Tuning a nanobody against a bacterial zinc-binding protein

The starting design was a nanobody that lay across a helical face of a bacterial zinc-binding protein, with its CDR3 loop reaching toward the ends of the target chain. Every structure and change in binding described here came from computation, not measurement.

Target sequence: MANTTPLVYSCSGCSDIAQITNHVAIALDRTGDAEMSCITGVGGNVPGLVKVAKSGRPLIVLDGCPMACCKSCLQERDLEPDVYVRFDELGFKKNKGKDFIPEEADRAVEIVKDIIAKSNLDVS

Starting nanobody: QVQLQESGGGLVQAGGSLRLSCAASGTSIKYADLGWYRQAPGKEREFVATIDSRGGTNYADSVKGRFTISRDNAKNTVYLQMNSLKPEDTAVYYCAVISILRKLPAYWGQGTQVTVSS

In silico complex, binder last:
């Protein structure tokens, strides 16, 4: 039977904004609204993880900056995001070498929840 | 994933009060939307109340003004304060996490029995 739960991929970078994308992906996974999968497996062409990415499930992709590393990994496997969020476009600033504050992470989770709720993802 | 455990059910006289607790474990409920549902014998499970991650609440018409849903994220717990109880409120009460995409319960607790005697 087809699993229609969206997959979520987050940026693997070390900056505070990249770490916020990871925090959001984890939050969605823990509430059951998405299943977080490994972007590094997609980028590294790991067969099982590429197979999951190509399963036909909706793809939620969270990048921190214009480099769009998470999206690029998927595009190397001929995949496009169904929901794409770039956090720099949402007013989050990149501060390399610094930790995000809880209020920023909370705000990011709520913004992405709203984006997903307004999306036309087929999860029936 | 999140695990939910209800407590606080029991036998109470009509007109009485009871407070249900739903303790979550495995992950934080901070970002979750949660609700209470109930199932009386021979009936389908029905909506009672919801509380979203920002604190917004919604209630079934049959319980408005008598029941109050609340959350304490620090204790990872959701509550249902039930006042002015009626025999019609007799049911197994379930806590649930609500899916943002489906707008329906995704995870359920085990349930706690509430019995209201006349």

Residues are numbered sequentially along each chain, not by an antibody scheme. In CDR1, Y31 rested against target A27, D106 and V109 and hydrogen-bonded to target H23, D106 and K113. Binder K30 and D33 formed salt bridges with target D106 and K113, respectively. In CDR2, S53 hydrogen-bonded to target E110 and K113, while R54 paired with target E110 and D114. In CDR3, I100 and L101 covered a greasy patch around target P6, I116 and L121. Each mutant was compared with the reference, the best design up to that point.

Where L104R was made, the nanobody's predicted affinity climbed. The CDR3 leucine had made no lasting contact, whereas the longer, polar arginine hydrogen-bonded to the backbone of S124, the target's last residue. That bond plausibly explained the gain, and this mutant became the reference.

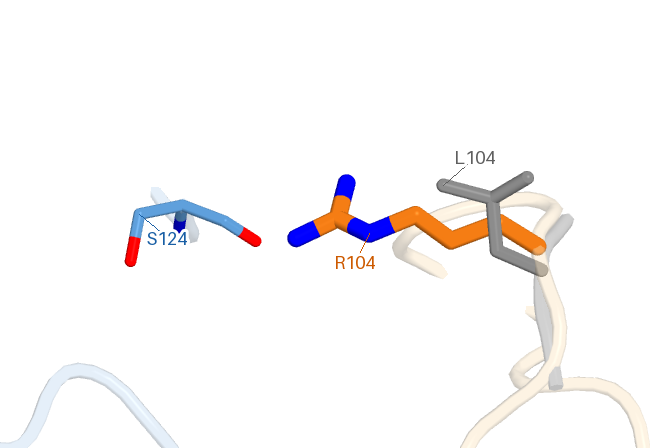
L104R beside target S124, with the old side chain in gray, the new one in orange and the target in blue. Only one of the repeated predictions is pictured each time, with dashes for its possible hydrogen bonds; the text follows the consensus of the predictions, so the two can differ.

When K30G+D33G+V97Y was modeled, the complex was severely destabilized, and no reliable pose emerged. The glycines removed the side chains that had paired with target D106 and K113, while a bulky tyrosine replaced a valine that had only grazed target T31. Lost charge pairs, looser loops or crowding could each have been responsible.

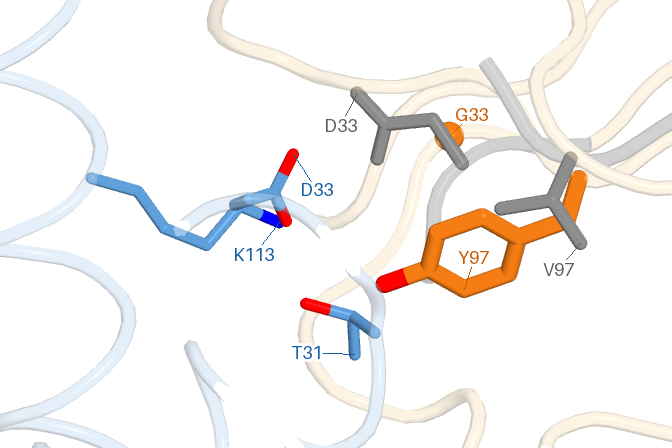
Binder mutations V97Y and D33G with target T31, D33 and K113.

With D33S+S53G+R54F, predicted binding went down. Binder S33 only brushed target K113, and G53 lost the hydrogen bonds to target E110 and K113. The new phenylalanine lay against target D106, V109 and E110 but could not replace arginine's salt bridges. Trading polar contacts for a ring seemed a poor fit for this charged helix, though no single mutation could be blamed.

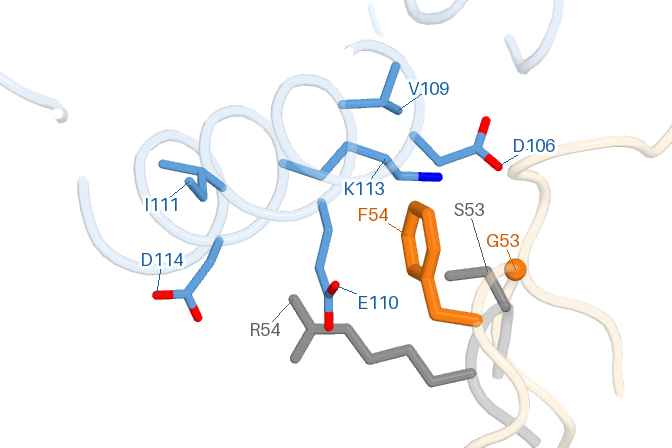
R54F and S53G with target D106, V109, E110, K113 and D114.

For R54K, the binding outlook was likely neutral. The CDR2 lysine still leaned on target E110 but lacked the salt bridges to target E110 and D114. Those pairs apparently added little, as often happens when water competes for charged groups. The reference stayed as it was.

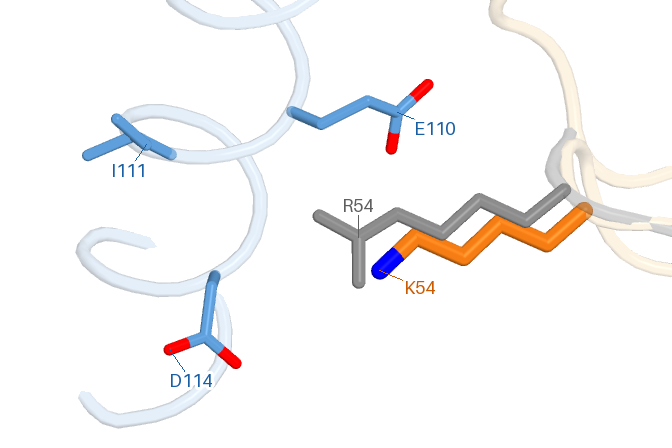
R54K with target E110, I111 and D114.

The computed verdict on S53N was detrimental. Asparagine kept the hydrogen bond to target E110 but lost the one to target K113. Contacts also changed in CDR3, where L101 left target L121 and met target D33. The smaller serine may have been better sized to reach the glutamate and lysine together.

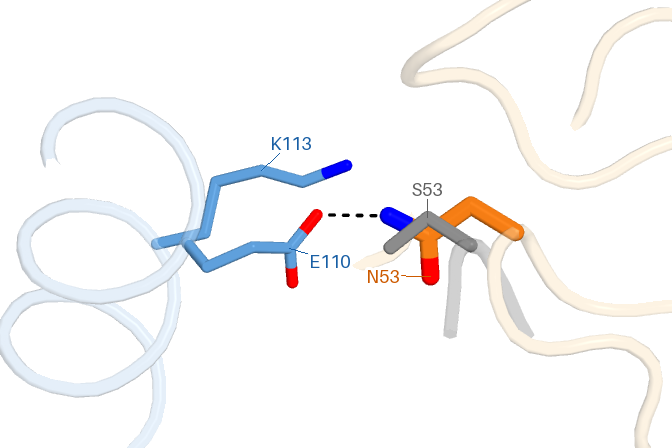
S53N with target E110 and K113.

Carrying Y31D, the nanobody was predicted to attach far less firmly, and it could not be placed on the target with confidence. Aspartate removed the ring that had covered target A27 and V109. It would also have put a negative charge near target D106, so repulsion may have compounded the lost packing.

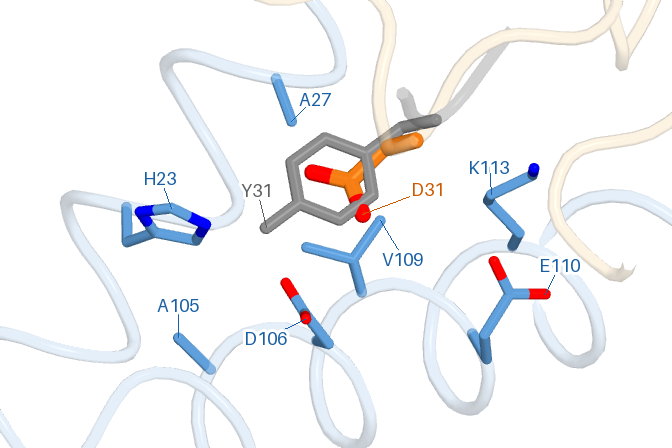
Y31D with target H23, A27, D106, V109 and K113.

Where L101M+K103I+R104T was introduced in CDR3, computed affinity slipped. Methionine kept leucine's partners and added target D33, but I103 lost a faint touch on target A117, and T104 gave up the bond to target S124. Binder R102 also switched from target T4 to T5 and left target V123. A looser hold on the target's tail was one possible cause.

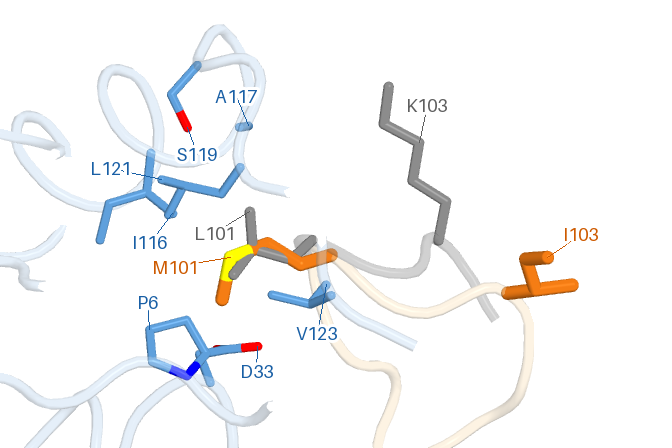
L101M and K103I with target P6, D33, I116, A117, L121 and V123.

When R102W was modeled, the complex was destabilized. Tryptophan lay against target P6 and V123 but lost arginine's hydrogen bond to target T4, and the nanobody shifted. Binder D33 lost its salt bridge to target K113, and binder S53 let go of target E110 and K113. Accommodating the ring in CDR3 seemed to come at the expense of the other loops.

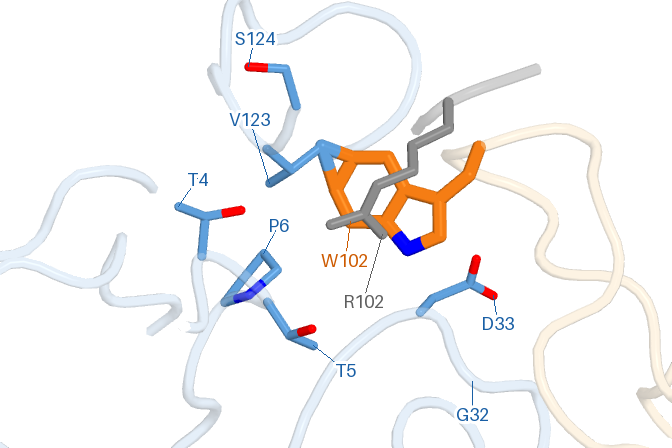
R102W with target T4, T5, P6 and V123.

With Y31L+R102E+Y107K, expected binding went down sharply. The mutations removed the ring beside target A27, reversed the charge near target T4 and replaced a tyrosine that had rested on target G32. With no trustworthy pose, the damage could not be divided among them.

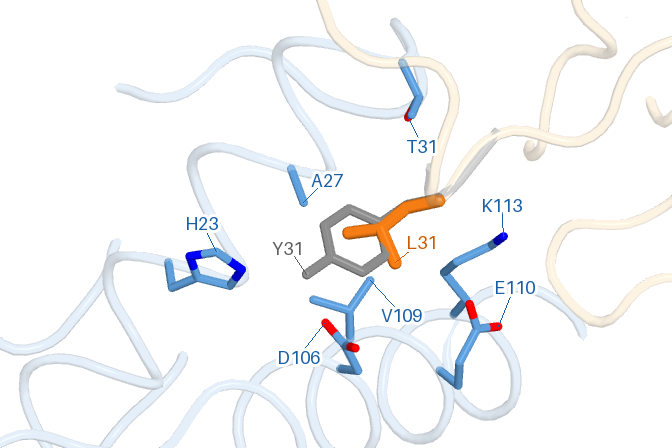
Y31L laid onto the earlier design's pose, with target H23, A27, D106 and V109.

The predicted binding outlook for S99N was positive. Serine at this CDR3 position had only skimmed target D33, whereas asparagine hydrogen-bonded to the backbone of target G32. Its longer amide side chain probably supplied the reach that serine lacked. S99N joined L104R in the reference.

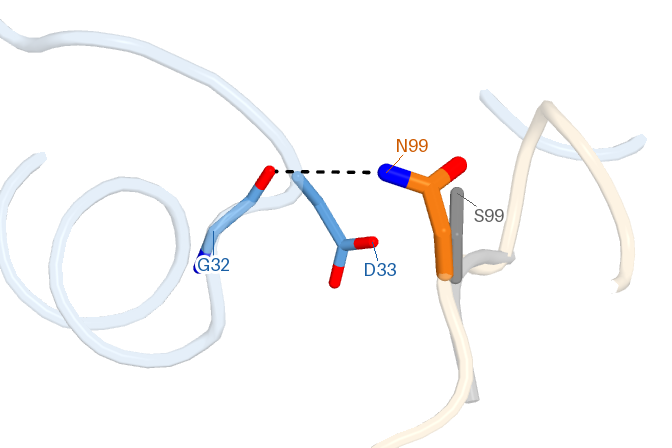
S99N with target G32 and D33.

For A32S+G56I+L101V, the computed verdict was beneficial. Binder S32 made only glancing contact with target T31 and K113, and I56 had no stable partner. The smaller V101 kept target P6 and L121, left I116 and V123, and met D122. Nearby, binder R102 moved from target V123 to D122, and binder K103 gained a hydrogen bond to the backbone of target A117. CDR3 may have settled more snugly, but none of these mutations was tested alone. All three were carried into the reference.

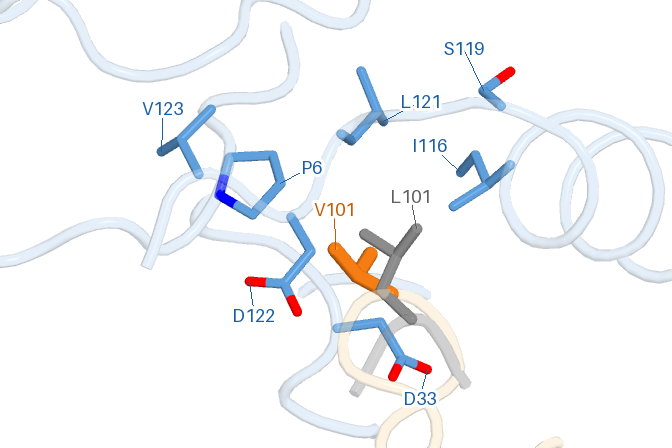
L101V with target P6, I116, L121, D122 and V123.

Carrying Y31F, the nanobody was expected to attach about as firmly as before. Phenylalanine lost the hydrogen bonds to target H23 and D106 but kept the packing against target A27, D106 and V109 and the backbone hydrogen bond with target K113. The hydroxyl therefore looked dispensable, although the reference kept its tyrosine.

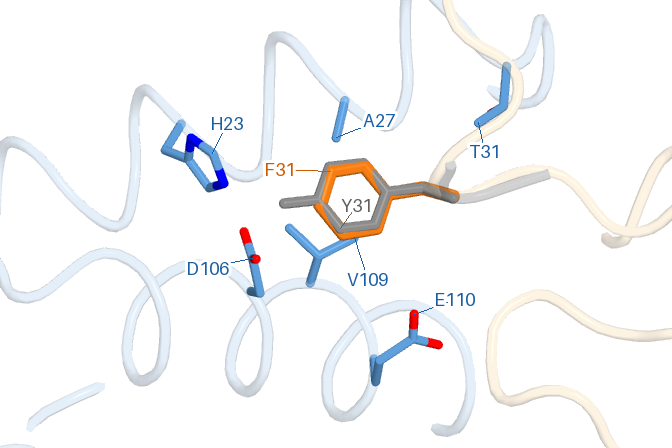
Y31F with target H23, A27, D106 and V109.

Where Y31L was made alone, predicted affinity fell steeply. Leucine held on to target D106, V109 and K113, but unlike phenylalanine it no longer reached target A27. Taken with the phenylalanine and aspartate results, this suggested that the site needed a broad, flat aromatic ring, and that a merely hydrophobic side chain was not enough.

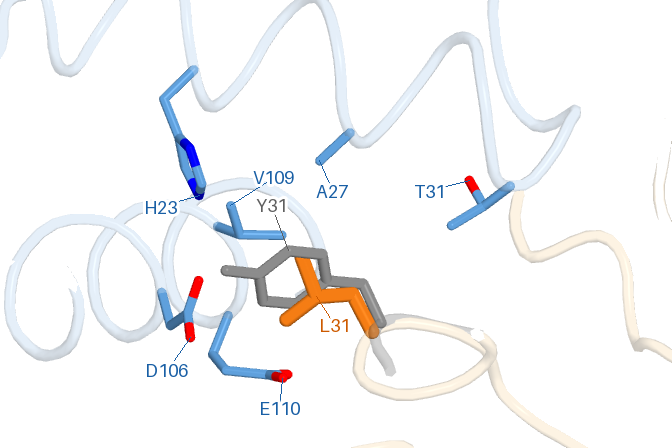
Y31L with target H23, A27, T31, D106 and V109.

When S32Q+S53T+R54K was modeled, the complex was strongly destabilized. Binder Q32 settled against target T31, and K54 kept the salt bridge to target D114 but stopped leaning on target E110. Binder T53, like asparagine before it, bonded to target E110 but not K113, while binder V101 and R102 both left target D122. The change at position 53 may have contributed, but the contacts did not readily explain so large a drop.

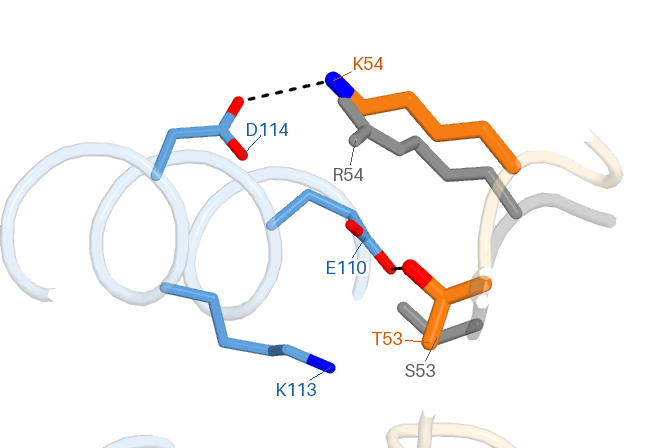
R54K and S53T with target E110, K113 and D114.

With R102K, predicted binding stayed roughly put. Lysine preserved the hydrogen bond to target T4 and formed a salt bridge with target D122, where arginine had only made a packing contact. Either flexible, positive side chain seemed to serve, and the reference kept arginine.

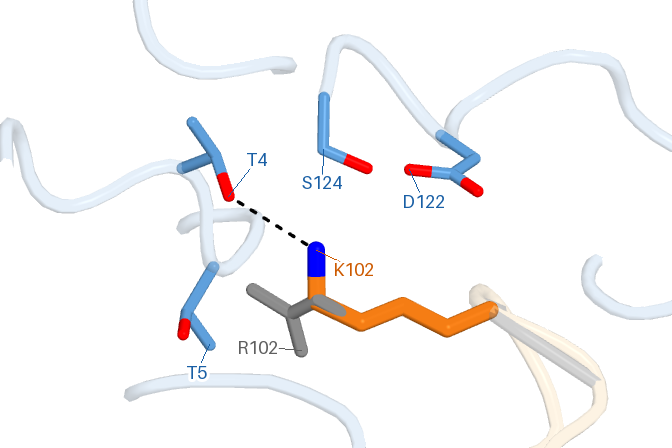
R102K with target T4, T5, D122 and S124.

The best design overall carried A32S+G56I+S99N+L101V+L104R. It was predicted to bind far better than the starting nanobody, with a confidently modeled interface.

Final nanobody: QVQLQESGGGLVQAGGSLRLSCAASGTSIKYSDLGWYRQAPGKEREFVATIDSRGITNYADSVKGRFTISRDNAKNTVYLQMNSLKPEDTAVYYCAVINIVRKRPAYWGQGTQVTVSS

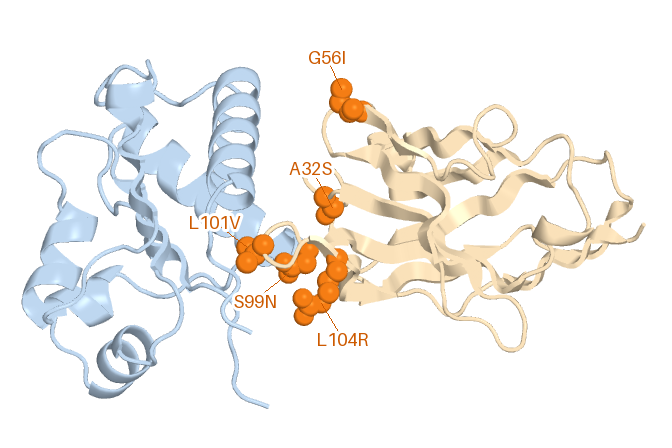
The final complex, with the target in pale blue, the nanobody in pale orange and the side chains that differ from the start as orange spheres.

Against this target, the predictions favored an aromatic ring at binder position 31, either tyrosine or phenylalanine, lying over target A27, D106 and V109. They also favored a small serine at binder position 53, linking target E110 and K113. Binder K30 and D33 complemented the charges of target D106 and K113, though neither was tested alone, and binder position 54 accepted arginine or lysine.

In CDR3, the favored arrangement combined hydrophobic I100 and V101, around target I116, P6 and L121, with polar side chains that reached the target's backbone, notably N99 to target G32 and K103 to target A117. Binder position 102 suited arginine or lysine. Arginine also helped at binder position 104, although its bond to target S124 was not among the final contacts. The predictions argued against leucine or aspartate at binder position 31, replacing the serine at 53, tryptophan at 102, and stripping several polar contacts from the target's charged helix at once.